The starting design was a 77-residue minibinder whose two helices lay against a DUF4232 domain-containing protein from Streptomyces rimosus, at a site made mostly of loops.

Target sequence: MRFHRPATLLLTTAAATLMTFTTPTTTASATTPSTPSIPSTTSPPRPCPESALKITASTLTPQHPDTLRISATNRTTTCVIDRIPTVTFGDLDGAAQPDPPSESAPYRLAPGASAYATVRTVTGGPSPSTRTVGFVTVAADPAHHGRRFDAAALGAPAGIPVWSPTTTWWRPSAR

Starting binder sequence: MTEEEREEIIEEIEELFSVFEFKHKKFQKRMREMLEEIKKSENREELIEQFLNEVEQFQTYQAFFLRSLHRLLEMLQ

Modelled complex:
Amino acid sequence: MRFHRPATLLLTTAAATLMTFTTPTTTASATTPSTPSIPSTTSPPRPCPESALKITASTLTPQHPDTLRISATNRTTTCVIDRIPTVTFGDLDGAAQPDPPSESAPYRLAPGASAYATVRTVTGGPSPSTRTVGFVTVAADPAHHGRRFDAAALGAPAGIPVWSPTTTWWRPSAR
Amino acid sequence: MTEEEREEIIEEIEELFSVFEFKHKKFQKRMREMLEEIKKSENREELIEQFLNEVEQFQTYQAFFLRSLHRLLEMLQ
């Protein structure tokens, strides 16, 4: 029986080597940081409407149907999506975990820009408890219902295997 | 922030709640089904392992929901 532990990464930095840089005090005038006092006249980008996004998904190769490439393309003015794709599997509405681990944050898409991610539907080695689903749903944001991609259309007519799935963050390049 | 921009953020929060409610209903249904399968099965260990894996995936979705809600509320400040 394999459990994925919630990763509480305790990064204990063992020792700060205290290198006291006694630089000769170049007399730093304390540069008073210029307070940006100009109120922005530009509105922050709004969330992207789901209808304004083109969502695609495909398998990486026919030999590796457990690796998906997904994209989101903005068809409207500048707007934001979540930097973590929301990818769910079949009628179960559990999501692929971000790898590396990350939290929700805005990801800006200029008009016509695309973002790309890679989904691994099975990680952590083989498990007899892997389930097979008939479709995957890809959304650019947790507030979106997402677009359904049937397993057969993805090149996996026997279904998509799912076990501890992960996704990269959105990236501006298909690599 | 303009009133129009505020309304767009509020609409996004409302959609976030709507999507979460839809997915939560499906999660509850699935978990009840898996519990019934476990009750009937001689192969309980595999079903429990699958159940735990599916719970972890839903915990991941809940984290997305909560972090997105927090961010959208910060934008309303």

Binder helix 1 ran past target P142 to H145 and presented lysines to target D91 and D93. Helix 2 stretched from target S129 and R131, across G94, A95 and P165, to the acidic D82 and D141. All structures and binding outcomes here are predictions, with no experimental measurements behind them. Each trial mutated the parent sequence, meaning the best binder found up to then.

## Trial 1: V19M and Q50D

V19M with Q50D was likely a major setback. In the parent, V19 on helix 1 rested against target A143, H144 and H145, and Q50 on helix 2 against target R131. Methionine is longer than valine, and aspartate shorter than glutamine, so either might have fitted poorly. The variant could not be placed reliably, leaving the cause open.

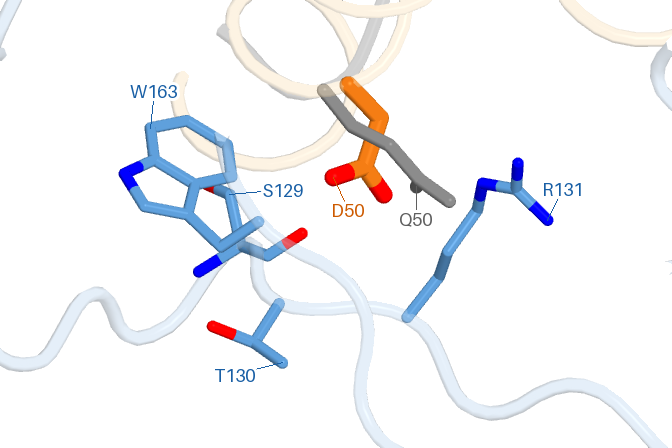
Q50D overlaid near target S129, R131 and W163, with the old side chain gray, the new one orange and target residues blue. Throughout, dashed lines are the polar contacts of just the one model drawn; the description keeps to bonds found in a majority of the models.

## Trial 2: E45D and E54F

Once E45D and E54F were made, the binder was predicted to grip about as tightly as the parent. Position 45 stayed off the interface. F54 kept the contact with target L92 but gave up the salt bridge to target R131, while binder Q50 replaced E46 in hydrogen bonding at target S129. The bridge appeared dispensable here, and the parent was retained.

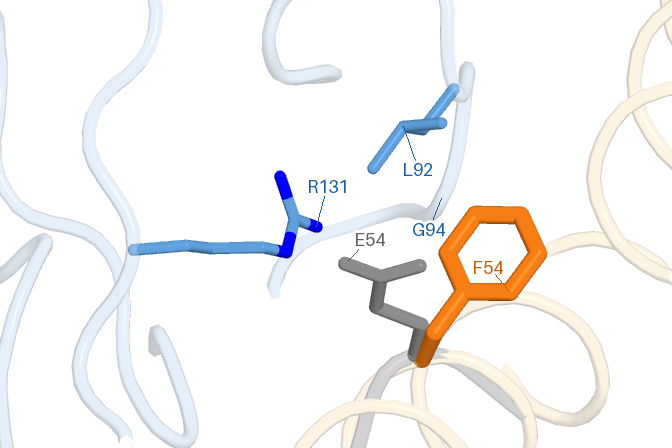
E54F beside target L92, G94 and R131.

## Trial 3: E45D, E54D and L72T

E45D, E54D and L72T likely made a much poorer binder. The shorter D54 still paired with target R131 but no longer reached L92. T72 lost the leucine's faint contact with target P47, and binder E12 left target A143. These small changes hardly explained the drop, although threonine, a poorer helix former than leucine, may have unsettled helix 2.

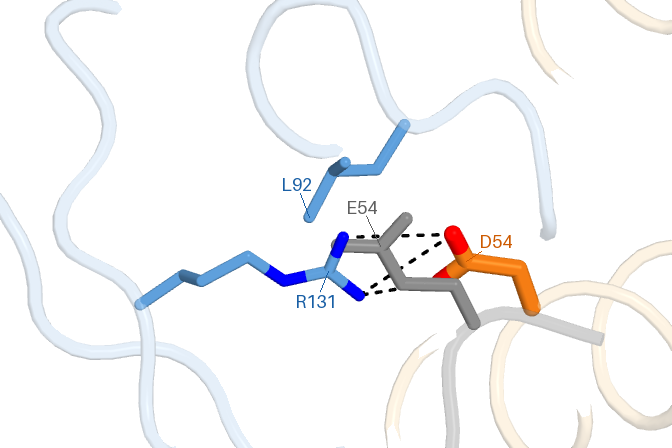
E54D beside target L92 and R131.

## Trial 4: K26P, E46A and E49R

Our model suggested that K26P, E46A and E49R severely hindered recognition, and no trustworthy complex emerged. K26 had formed salt bridges with target D91 and D93, while E46 and E49 had hydrogen bonded to target S129. Proline removes the charge and interrupts helical hydrogen bonding, making it a plausible but unproven culprit.

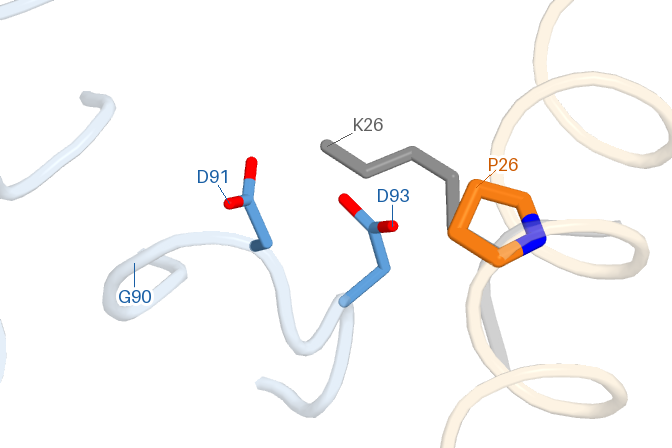
K26P overlaid near target G90, D91 and D93.

## Trial 5: F27Q and R30Q

F27Q with R30Q was likely a large step backward. On helix 1, R30 had leaned on target L92, and F27 had just grazed it. Glutamines offer that leucine less nonpolar surface, and losing the phenylalanine could also have loosened the binder's fold. With the variant's position uncertain, neither idea could be checked.

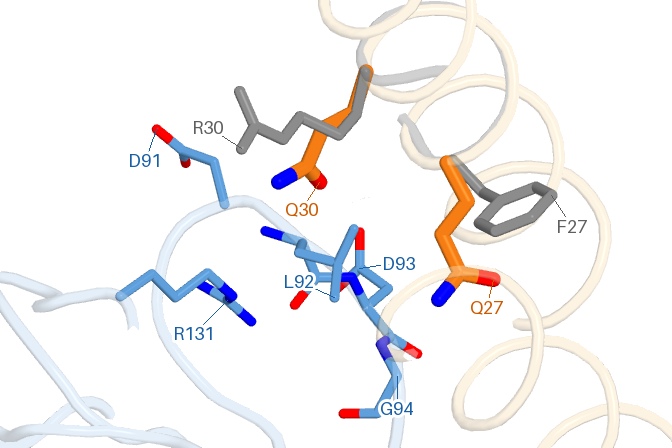
R30Q and F27Q overlaid near target D91, L92 and D93.

## Trial 6: E12S and K23R

With E12S and K23R in place, the expected grip was about unchanged. S12 removed a negative charge near target D141 and still touched P47, but lost A143. R23 stayed against target D93, exchanging the salt bridge for a hydrogen bond to the target H145 backbone. Binder K26 also lost its bridge to target D91. Gains and losses may have cancelled, and neither mutation was kept.

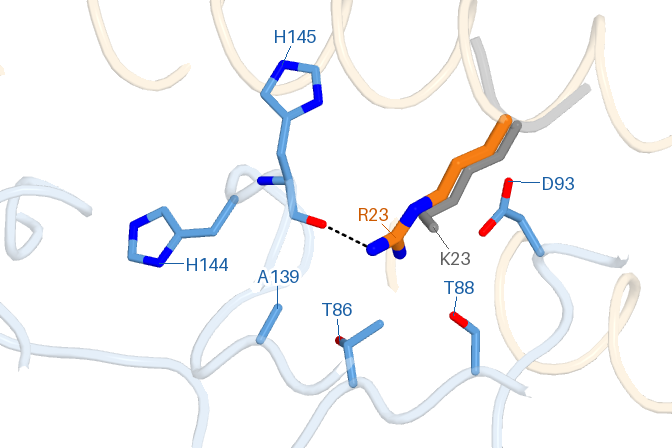
K23R among target T88, D93, H144 and H145.

## Trial 7: V19I and Q57M

V19I and Q57M likely made a better binder than the parent. I19 preserved the contacts with target A143, H144 and H145, using a slightly larger branched side chain. On helix 2, M57 kept the contacts with target G94 and P165 and the backbone hydrogen bond to A95, and additionally reached F89 and V162. A flexible, nonpolar methionine suits such hydrophobic neighbors, which suggested the source of the gain, though it was not tested alone. Both mutations entered the parent sequence.

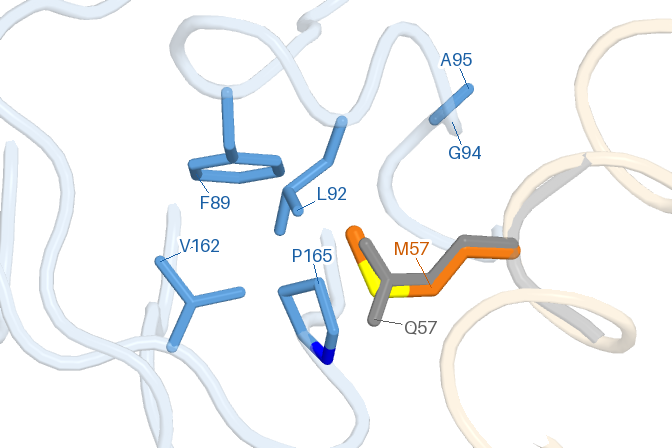
Q57M overlaid among target F89, G94, A95, V162 and P165.

## Trial 8: R67K and R71Y

The model indicated that R67K with R71Y hindered recognition. On helix 2, K67 lost the arginine's contact with target S104. R71 had bridged target D82 and D141 and touched P106, whereas the uncharged Y71 lay against target R46 and P47. The binder as a whole sat differently, so the decline could not be assigned to one lost interaction.

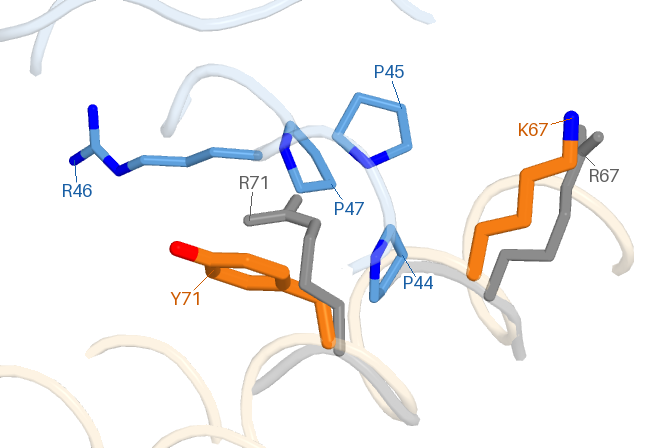
R71Y and R67K overlaid near target P44, P45, R46 and P47.

## Trial 9: I19K and R32K

I19K with R32K was likely a severe setback. K19 touched only target H144, abandoning A143 and H145, and binder Q50 lost contact with target S129. Since R32K was conservative and away from the interface, position 19 was the stronger suspect. A long, charged lysine probably could not replace the compact nonpolar surface that isoleucine offered this loop.

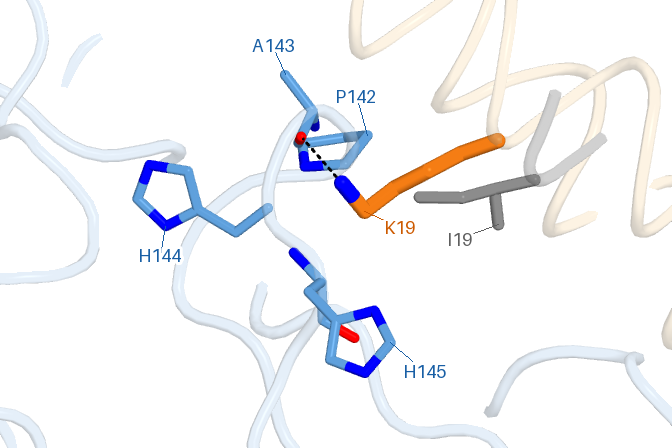
I19K beside target A143, H144 and H145.

## Trial 10: Q50M, Y61W and R67P

Once Q50M, Y61W and R67P were made, the binder was expected to hold far more loosely. The original residues had met target S129 and R131, T86, and S104, respectively. The mutations removed a polar amide, enlarged an aromatic ring and put proline inside helix 2. Helix distortion was a reasonable guess, but there was no dependable binding arrangement to inspect.

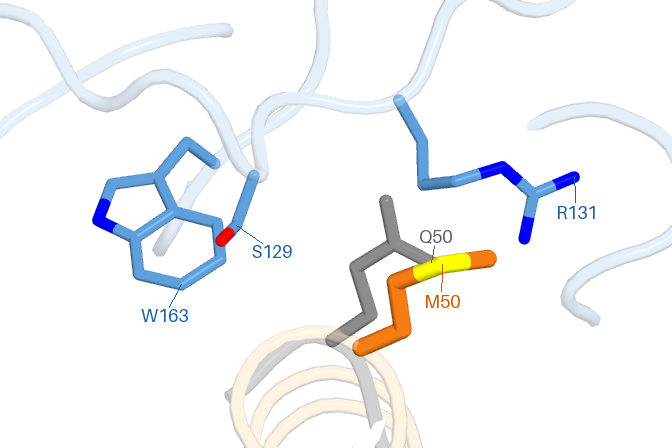
Q50M overlaid near target S129, R131 and W163.

## Trial 11: E15D and E46Y

E15D and E46Y likely produced a far weaker binder, whose placement was unresolved. E15 on helix 1 had hydrogen bonded to target H145, and the shorter aspartate may have fallen short. E46 had bonded to target S129 through a backbone interaction, which a substitution need not break, though a bulky tyrosine might have crowded that loop.

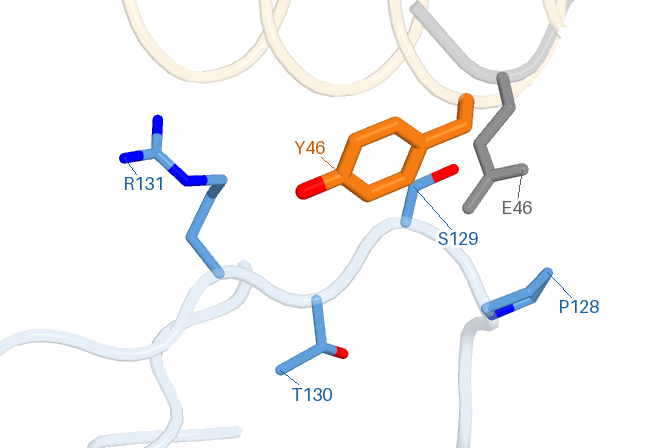
E46Y overlaid near target P128, S129, T130 and R131.

## Trial 12: I19H, K26Y and T60H

Our model suggested that I19H, K26Y and T60H greatly impaired recognition. H19 brought a polar ring to the target's A143 to H145 loop, Y26 removed the charge facing target D91 and D93, and H60 added bulk where threonine had met target A95 and Q97. No credible complex was obtained, and any of these could have contributed.

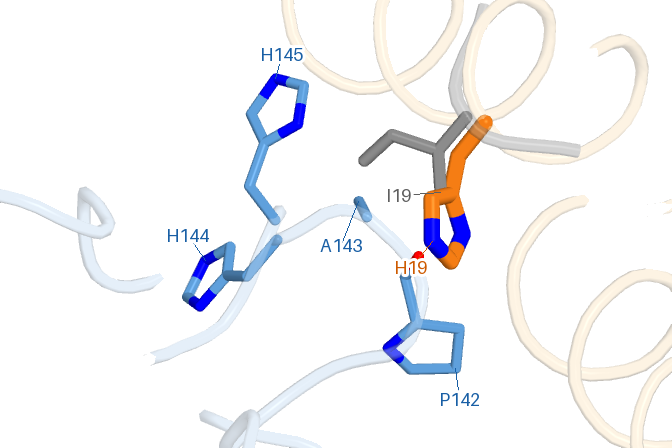
I19H overlaid near target P142, A143, H144 and H145.

## Trial 13: E12L and R44E

E12L with R44E was likely a wash. Like serine before it, L12 kept target P47, lost A143 and removed the charge near D141. Binder position 44 had no lasting target contact in either form. Binder I9 gained target P47 while binder M75 lost target P44. Relieving the apparent repulsion again brought no net benefit, and the parent stood.

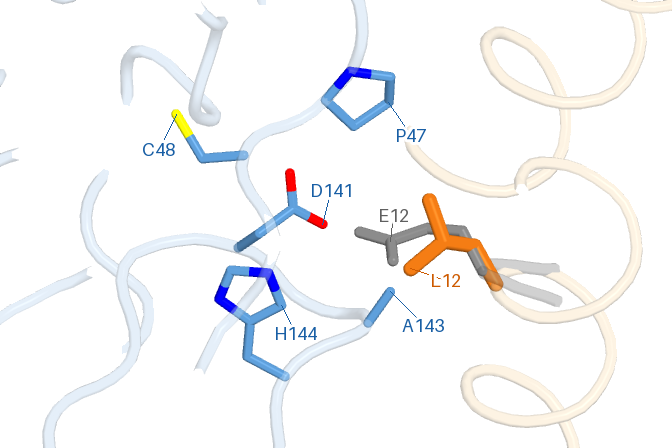
E12L among target P47, D141 and A143.

## Trial 14: K23R, K26R and E54D

With K23R, K26R and E54D, the binder was predicted to grip more tightly than the parent. R23 gave up its salt bridge to target D93 but stayed against it and hydrogen bonded to target T88. R26 retained the bridges to target D91 and D93 and now also lay against D91. D54 kept its bridge to target R131 while releasing L92. Nearby, binder R30 bonded to the target L92 backbone and binder F58 met target D93.

Arginine's broad guanidinium group may have suited this acidic loop better than lysine. However, K23R and E54D had each appeared earlier without a gain, so the benefit could have come from K26R or from the combination. All three were carried forward.

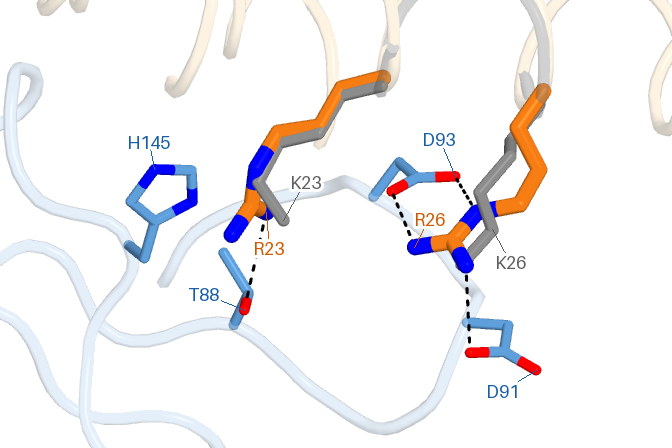
K26R and K23R beside target T88, D91, D93 and H145.

## Trial 15: F22E and F64N

F22E and F64N likely left the binder on par with the parent. Position 22 remained clear of the target. N64 surrendered the ring's contacts with target I84, A95 and P98, but kept P142 and hydrogen bonded to T86. Binder R67 gained target I84 and a bridge to D82, while binder R26 lost target D91. The new interactions may have offset the lost hydrophobic surface. The parent was unchanged.

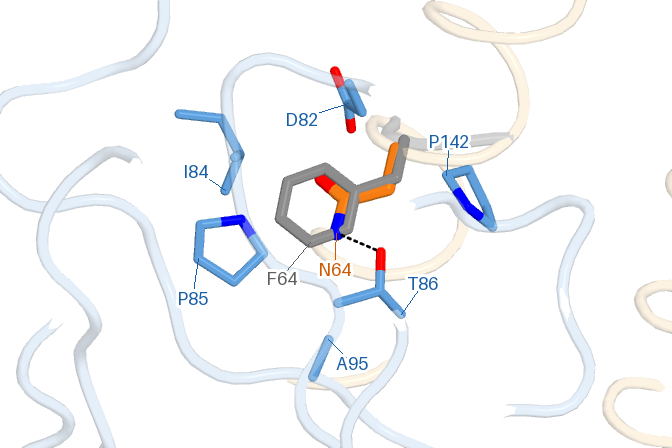
F64N overlaid among target I84, T86, A95 and P142.

## Trial 16: E12D, I19P and L72M

The model indicated that E12D, I19P and L72M strongly hindered recognition. D12 lost target P47 and A143, P19 only brushed target H145, and M72 lost a marginal contact with target P47. Binder E15 and L16 also let go of target H145 and P142, respectively. This retreat along helix 1 was consistent with distortion by proline, although the other mutations could have contributed.

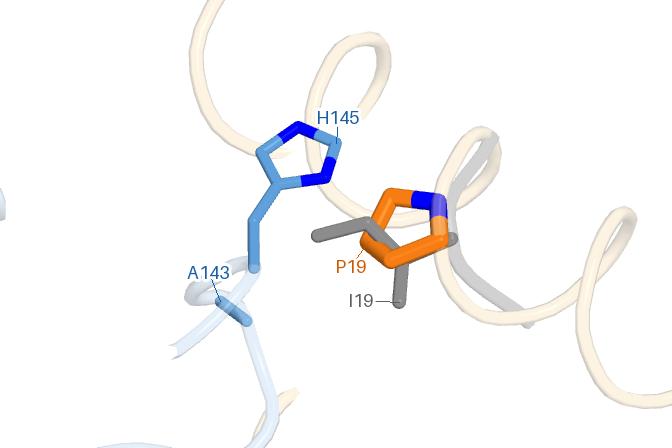
I19P overlaid near target A143 and H145.

## Trial 17: R26D, E49F and N53Y

R26D, E49F and N53Y were likely a heavy loss. D26 put a negative charge where arginine had paired with target D91 and D93. Aromatic rings replaced E49, which had hydrogen bonded to target S129, and N53, which had bonded to target S164 and rested on W163. Repulsion and lost hydrogen bonds were both plausible, but the variant's position was too uncertain to tell.

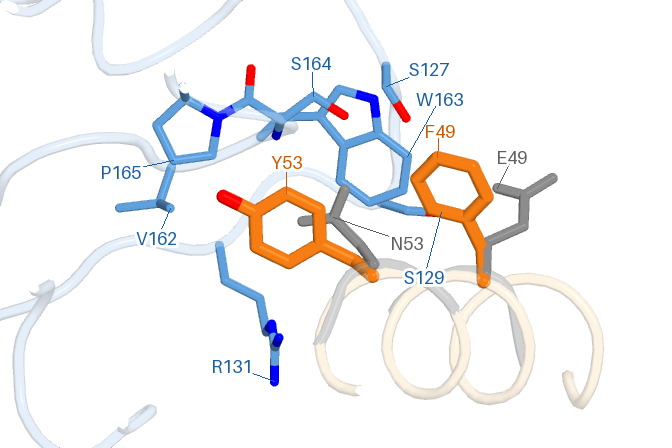
N53Y and E49F overlaid near target S129, W163 and S164.

## Trial 18: L66E and R71N

Once L66E and R71N were made, the predicted grip stayed close to the parent's, and the pair was not adopted. E66 made a new, glancing contact with target T17. N71 lost the bridges to target D82 and D141 and only skimmed S104, A105 and P106. Those bridges thus seemed expendable, suggesting that trial 8 had suffered from the tyrosine itself, R67K or the altered seating.

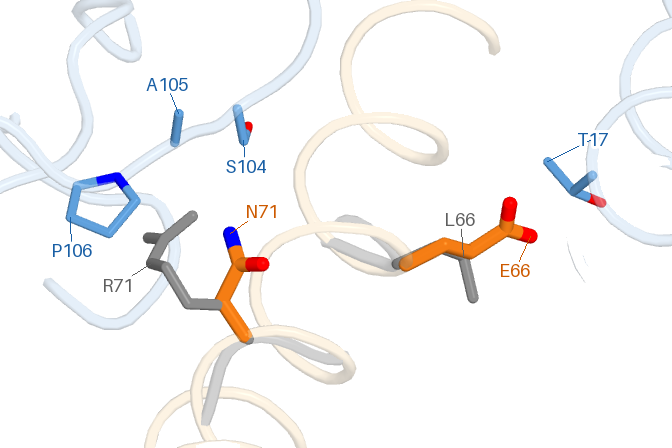
R71N and L66E overlaid near target T17, S104, A105 and P106.

## What the predictions favor

The best design came from trial 14 and carried V19I, K23R, K26R, E54D and Q57M. It was predicted to bind better than the starting design, with a confidently modelled interface.

Final binder sequence: MTEEEREEIIEEIEELFSIFEFRHKRFQKRMREMLEEIKKSENREELIEQFLNDVEMFQTYQAFFLRSLHRLLEMLQ

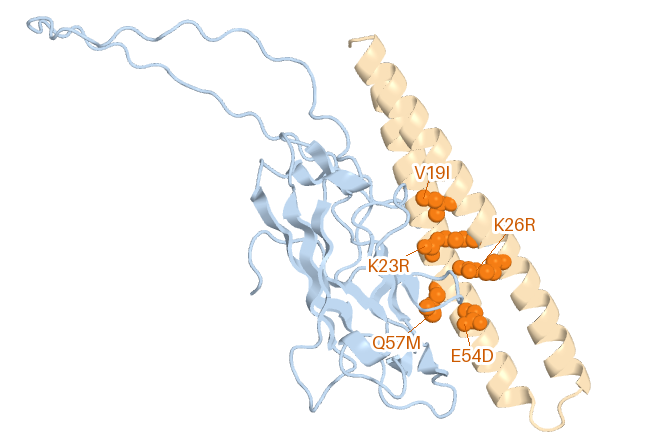
The final complex, with the target pale blue, the binder pale orange and side chains that differ from the start as orange spheres.

The predictions favored a compact, branched hydrophobic residue at binder position 19 against target A143 to H145, and methionine at 57 reaching target F89, V162 and P165. They favored positive side chains at 23 and 26, with arginines in the best design, beside target T88, D91 and D93. The polar binder residues E15, E49, Q50 and N53, facing target H145, S129 and S164, were best left alone, as were F27 and R30 near target L92, although none was changed singly.

Binder positions 12, 54, 64 and 71 tolerated some very different side chains, so a salt bridge or broad contact did not by itself mark a residue as essential. The changes to avoid, each seen only alongside other mutations, were proline within either helix, a long, charged or polar residue at 19, and loss of the positive charge at 26 opposite the target's acidic loop.